# Designing a minibinder for a viral right-handed beta helix domain-containing protein

Target sequence: MSFNILAKDSSIASVDGVEVDEGAKVLIAATEASGVYVSNVNVGRGATSMVIASKGSGAIVRNCDLAHGAVSVCASNPSEEEVKAILAAYWK

Starting binder sequence: NEAKKIAKKLKRLIRESHKAIEKDDSLEKFIKLYKELMKTYKDAQKILKKIDPSDKKLKNYLEILIETAKNELKKLKKKIKEKKEELHH

Here is the predicted structure of the unmutated complex.
């Protein structure tokens, strides 16, 4: 799985001003007791923005605007099966 | 300042808790970490309310540390429960 932004090993990342172009997909993740703060996200037509926190991590997403057909997913410590389901539904 | 000090302490305890969980440490270690992280988590929540709203970088930084600590506390609680059940036949 490719990540556009990955915070791992107890690190903290702050991402502001994310523009997801029409039809594009962005994955932002925090793992291994990490944290990611994502703000001011504009998700274009048919685009996908996905923020996943795992293994004791935290994620905060604020001020997300969705165009027609856009998807924004924020998952906190999902099971392996939940991740597979989310990817199957929204990440082709 | 008070917010920076509590943030540093939260980050340390989060990392120590994660490492203890990864190596499946002792029940005693998990209980000690849970108590320390819970107290620090609660203190951090109080301090967060005092941060000047104009200092958005510090506020956001502490907010995500608090959220991360919350999830680590859940994992520690689960480990404590599991370890206690292992002590009974």
């Amino acid at each position: 799985m490719s990540f556009n932004i990955l915070a791992k090993d107890s690190s903290i990342a702050s991402v502001d001003g994310v523009e997801v172009d029409e039809g594009a997909k962005v994955l932002i993740a925090a793992t291994e007791a990490s944290g990611v703060y994502v703000s001011n996200v504009n998700v274009g037509r048919g685009a996908t923005s996905m923020v996943i926190a795992s293994k004791g991590s935290g994620a905060i997403v604020r001020n997300c605007d969705l165009a027609h057909g856009a998807v924004s997913v924020c998952a906190s410590n999902p099971s392996e099966e939940e991740v597979k389901a989310i990817l199957a539904a929204y990440w082709k | 300042n008070e917010a920076k000090k509590i943030a540093k302490k939260l980050k340390r305890l989060i990392r120590e808790s994660h490492k203890a969980i990864e190596k499946d440490d002792s029940l005693e270690k998990f209980i000690k970490l849970y108590k320390e992280l819970m107290k620090t988590y609660k203190d951090a929540q109080k301090i967060l309310k005092k941060i000047d709203p104009s200092d958005k970088k510090l506020k956001n930084y502490l907010e995500i540390l608090i959220e991360t600590a919350k999830n680590e506390l859940k994992k520690l609680k689960k480990k404590i429960k599991e370890k206690k059940e292992e002590l009974h036949h």

All structures here are computed, and each change's effect is inferred from a modelled interface rather than measured.

## Binder helix 3 across the target's strands and loops

What happens when the starting binder takes I64P and E72S? Predicted affinity falls sharply. Binder I64 rests on target I12, G35 to Y37 and G58 to I60, while E72 only grazes the target's loops. The new design has no reliable placement. Proline may distort helix 3, but its effect cannot be separated from the serine's.

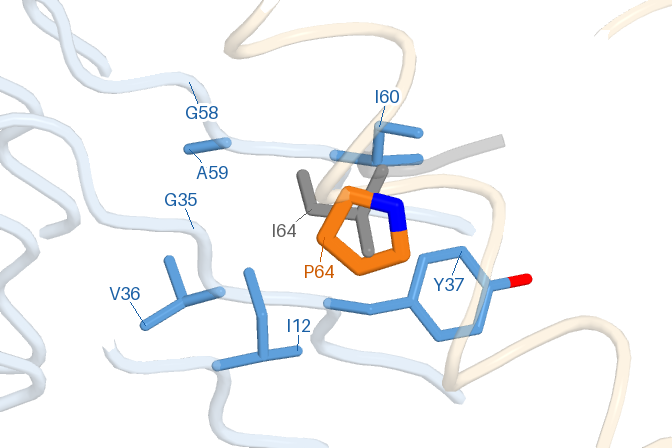
I64P, with the old side chain gray, the new one orange, and target residues including I12, Y37 and I60 blue. In every panel, a dashed line is a polar contact in that particular model; only those that persist from model to model count as bonds in the text.

How do N60L and N71T fare? Predicted affinity is much lower. Binder N60 hydrogen-bonds to target Y37, and binder N71 to the backbone of target S57. Leucine has no polar side-chain group and threonine is shorter, so both bonds may suffer, though the new complex is too uncertain to show it.

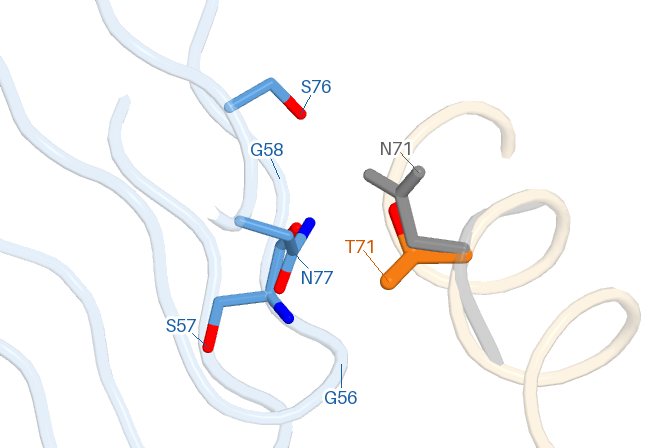
N71T laid onto the earlier pose, with target G56, S57, S76 and N77.

What does E72D do alone? It greatly lowers predicted affinity. Binder E72 only brushes target A33, K55 and G56, yet the shorter acid leaves no dependable binding arrangement. Such faint contacts do not explain the loss.

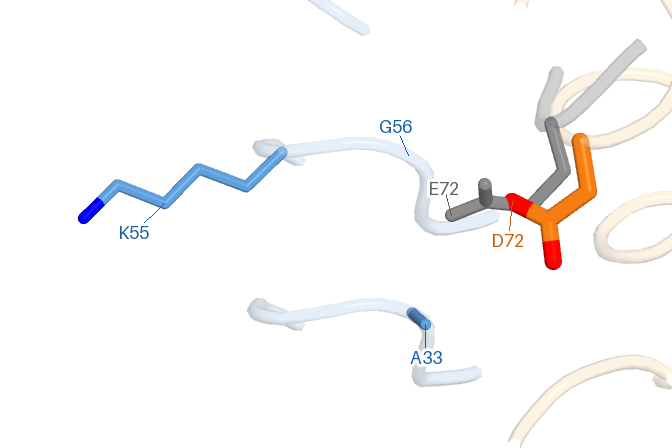
E72D beside target A33, K55 and G56.

And E72Q? Predicted affinity is much higher, and this design becomes the current lead. Unlike the glutamate, Q72 settles against target G56 and hydrogen-bonds to its backbone. Glutamine keeps the length, drops the charge and can donate a hydrogen bond, which probably suits this loop.

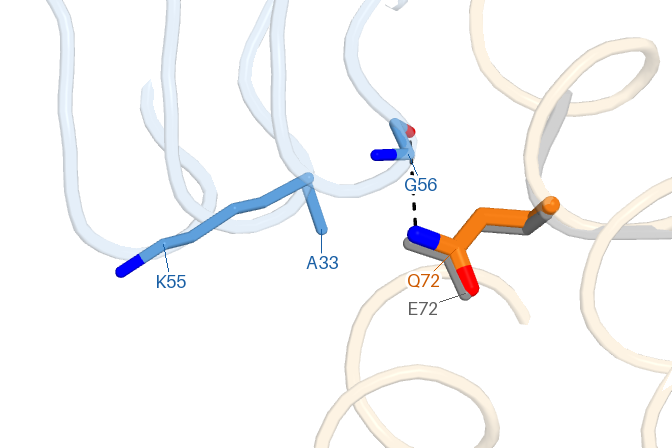
E72Q beside target A33, K55 and G56.

What comes of adding K11R and E67M? Predicted affinity drops. Binder K11 hardly reaches target S10, whereas R11 bonds to its backbone. However, M67 keeps glutamate's contact with target G58 while losing target I60, and binder E63 loses a hydrogen bond to target Y37. Either change could be responsible.

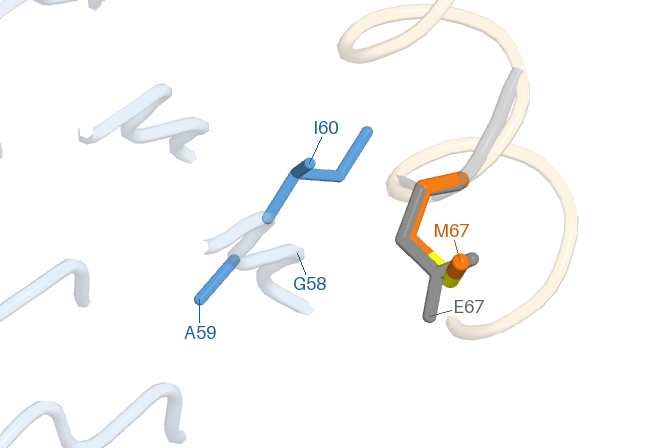
E67M with target G58, A59 and I60.

What about K74E with K75N? Predicted affinity rises, and both join the current lead. Binder K74 has no lasting contact and K75 lies against target K55 and G56, whereas E74 and N75 both hydrogen-bond to target N77. Binder H18, T68 and N71 gain bonds to the target's K55 backbone, G58 backbone and S76, respectively. This network seems to outweigh some lost packing and the lost salt bridge from binder E63 to target R62.

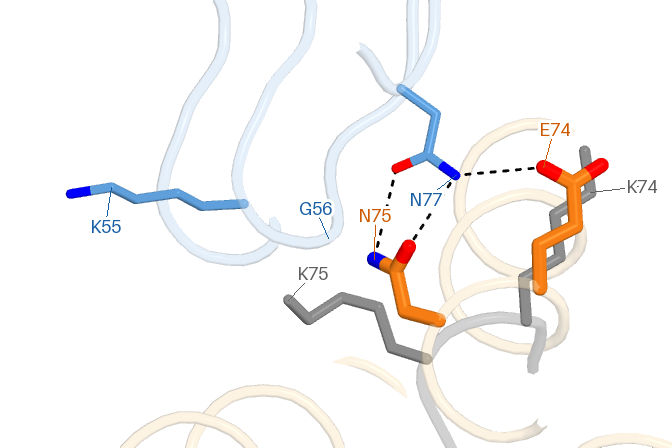
K74E and K75N with target K55, G56 and N77.

How does the current lead respond to N71Q? Its predicted affinity declines. Binder N71 hydrogen-bonds to the target's S57 backbone and S76, and through its own backbone to target N77. Q71 merely leans on target S57, and binder H18 and E74 lose bonds too. The longer amide probably overshoots its partners.

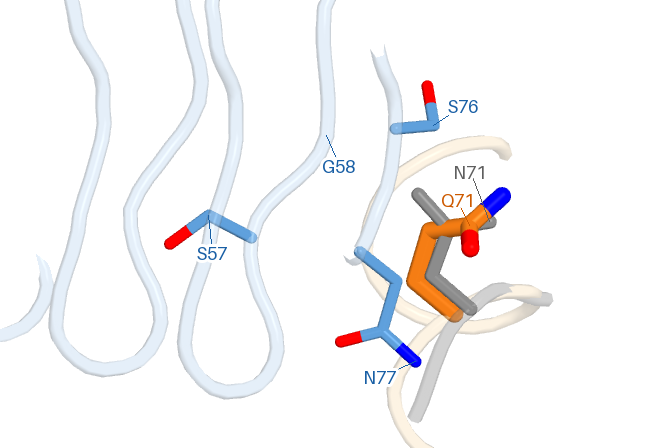
N71Q among target S57, G58, S76 and N77.

What follows from N60F and I64E? The design has lower predicted affinity. F60 still touches target Y37 but lacks asparagine's hydrogen bond. E64 keeps target G35 and V36 and adds Y37, but leaves the target's G58 to I60 strand. A charge may be poorly suited to this largely nonpolar patch.

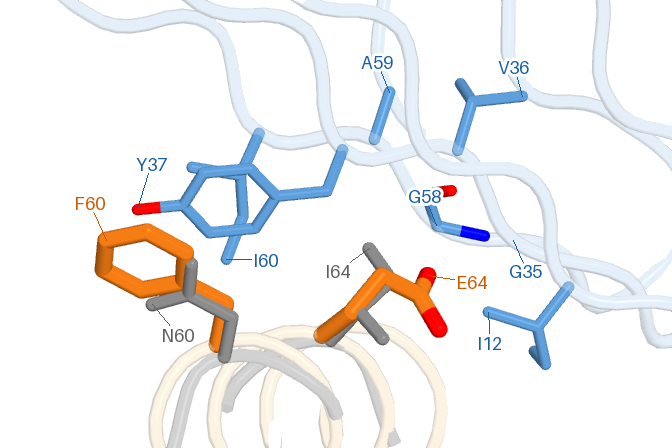
N60F and I64E with target G35 to Y37 and G58 to I60.

Does E74D matter? Predicted affinity is about the same, and the current lead keeps E74. The shorter aspartate scarcely reaches target N77, suggesting that glutamate's hydrogen bond there contributes little.

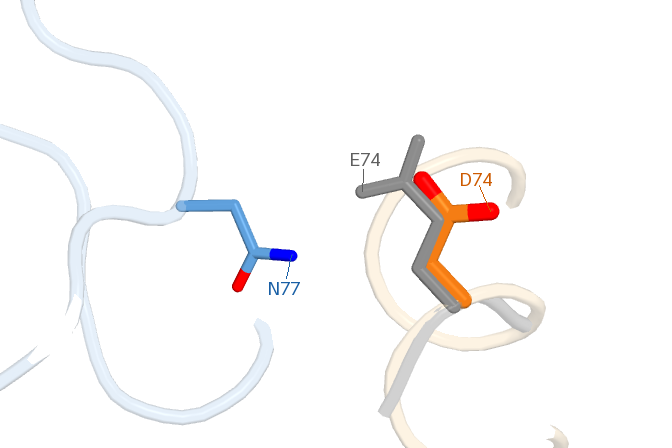
E74D beside target N77.

## Binder helix 1 and the loops at target S10 and A33

What is the effect of I14F with E63A? Predicted affinity goes down. Binder I14 sits against target A33, while the bulkier F14 only skims target A33 and S10. Binder position 63 makes little contact either way. Binder H18, N71 and E74 lose hydrogen bonds as R15 and E67 gain them, hinting at a shifted fit.

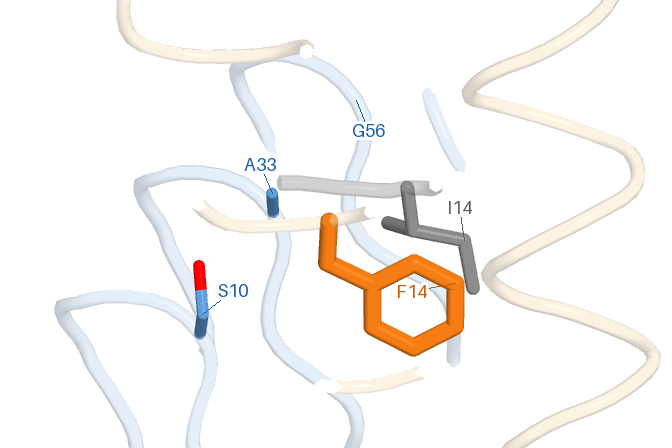
I14F with target S10, A33 and G56.

How about I14K and N75V? Predicted affinity is far lower. K14 retains contact with target A33 and adds hydrogen bonds to it and target S10, but V75 gives up asparagine's bond to target N77. Binder H18, T68 and N71 also lose bonds, so the local gains may come at the wider network's expense.

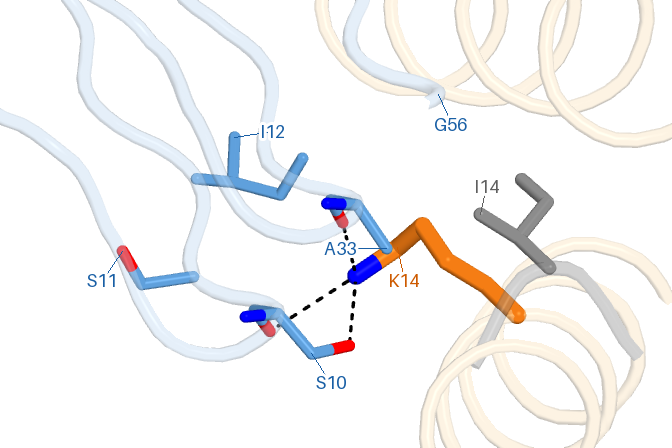
I14K with target S10, I12, A33 and G56.

Where do I14Q and R15I take the design? To much lower predicted affinity. Q14 trades packing against target A33 for a bond to the backbone of target G56, while I15 touches target S10 as arginine does. Binder H18 loses its bond to target K55, and binder Q72 its packing against target G56. Position 14 may prefer isoleucine's nonpolar fit, though neither change is tested alone.

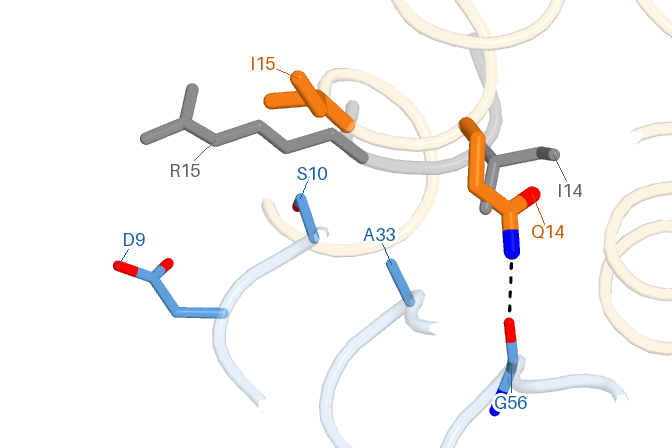
I14Q and R15I with target D9, S10, A33 and G56.

## The middle of binder helix 3

What do L65V and E67Y bring? They reduce predicted affinity. V65 still meets target I12, and Y67 extends glutamate's contact with target I60 to target G58, A59 and S76. Yet binder N71 and E74 lose their bonds to target N77, so broader packing need not mean a better fit.

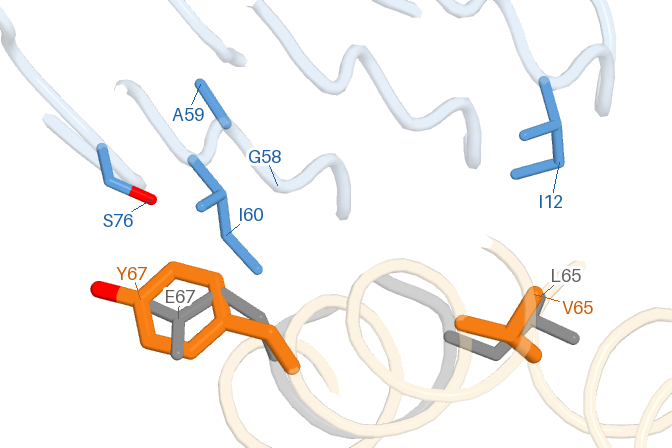
L65V and E67Y with target I12, G58, I60 and S76.

What if the only change is I64F? Predicted affinity plunges. Isoleucine nestles against target G35, V36 and G58 to I60, whereas the phenylalanine design finds no convincing placement. The ring is probably too large for the space between helix and strands.

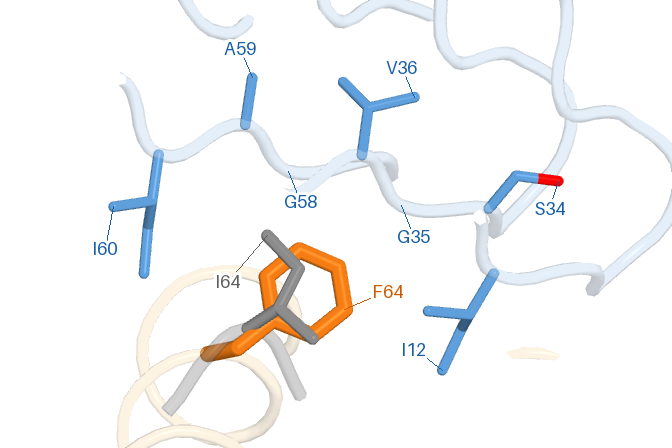
I64F with target I12, G35, V36 and I60.

How do N60H and I64V compare with the current lead? Predicted affinity is higher, and both are carried forward. H60 preserves asparagine's hydrogen bond and packing with target Y37. V64 gives up target G58 and A59 but gains target I12 and Y37. The smaller branched side chain may seat the helix better, although histidine could equally account for the gain.

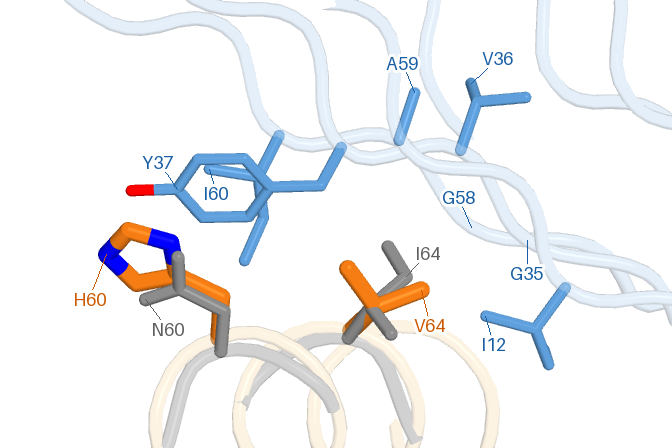
N60H and I64V with target I12, G35, V36, Y37 and I60.

What results from E63R and N71Q? A large drop in predicted affinity. Binder E63 has only glancing contacts, while R63 brings a positive charge near target R62. Q71 again replaces asparagine's hydrogen bonds with simple contact at target S57. Repulsion plausibly adds to the cost already seen for N71Q.

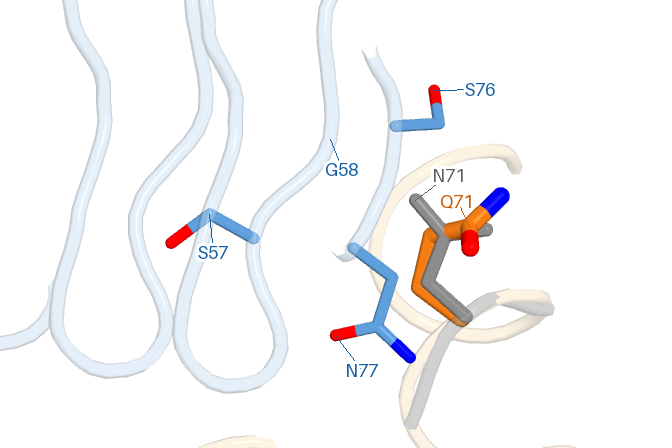
N71Q with target S57, G58, S76 and N77.

What does T68S do? Predicted affinity is essentially unchanged, so T68 stays. Serine keeps threonine's contact with target S57 and its bond to the backbone of target G58, adding another to that of target S34. A small side chain with a hydroxyl seems sufficient.

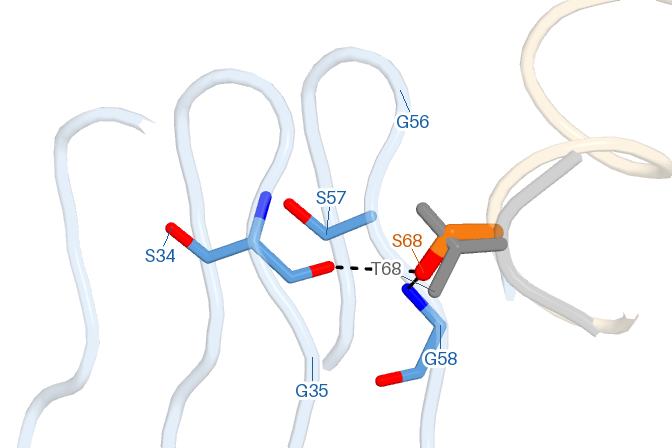
T68S with target S34, S57 and G58.

And I14L with T68L? Predicted affinity falls steeply. In the current lead, I14 touches target A33 and T68 bonds to target G58, but the new design has no trustworthy pose. Leucine at 68 adds bulk and removes the hydroxyl, a likely cause, though I14L may contribute.

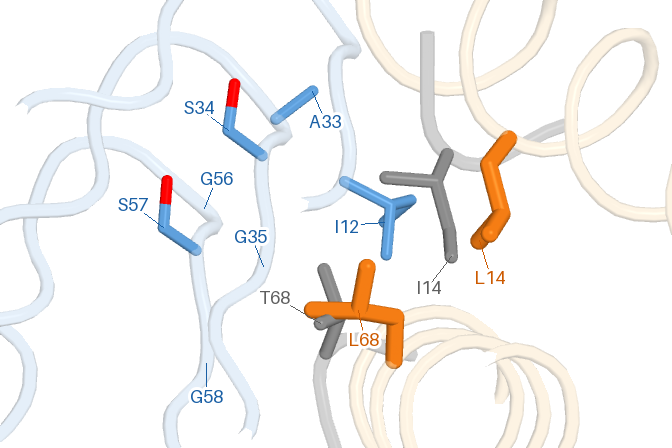
I14L and T68L with target A33, S34, S57 and G58.

## The whole interface

The best design carries N60H, I64V, E72Q, K74E and K75N, and its predicted affinity is much higher than the starting binder's.

Final sequence: NEAKKIAKKLKRLIRESHKAIEKDDSLEKFIKLYKELMKTYKDAQKILKKIDPSDKKLKHYLEVLIETAKNQLENLKKKIKEKKEELHH

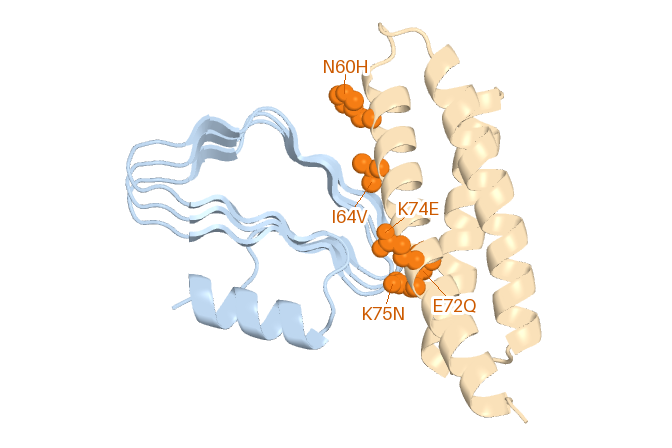
The final complex, with the target pale blue, the binder pale orange and the changed side chains as orange spheres.

The predictions favor a binder whose helix 3 lays compact nonpolar side chains on the target's strands. Valine or isoleucine at binder position 64 covers the patch around target G35, V36 and I60, while binder Y61 and L65 meet target I12. Histidine or asparagine at binder position 60 supplies a hydrogen bond to target Y37.

Along the loops, they favor neutral polar groups of suitable length in the binder: threonine or serine at 68, asparagine at 71 and glutamine at 72, the clearest single gain. Binder E74 and N75 help as a pair facing target N77, with aspartate also tolerated at 74. On helix 1, they favor keeping I14, R15 and H18 against the loops around target S10 and A33.

They disfavor phenylalanine at binder position 64, a longer amide at 71 and an acid at 72. Paired changes also caution, less conclusively, against proline or charge at 64, bulk at 68, replacing I14 or E67, and placing a positive charge near target R62.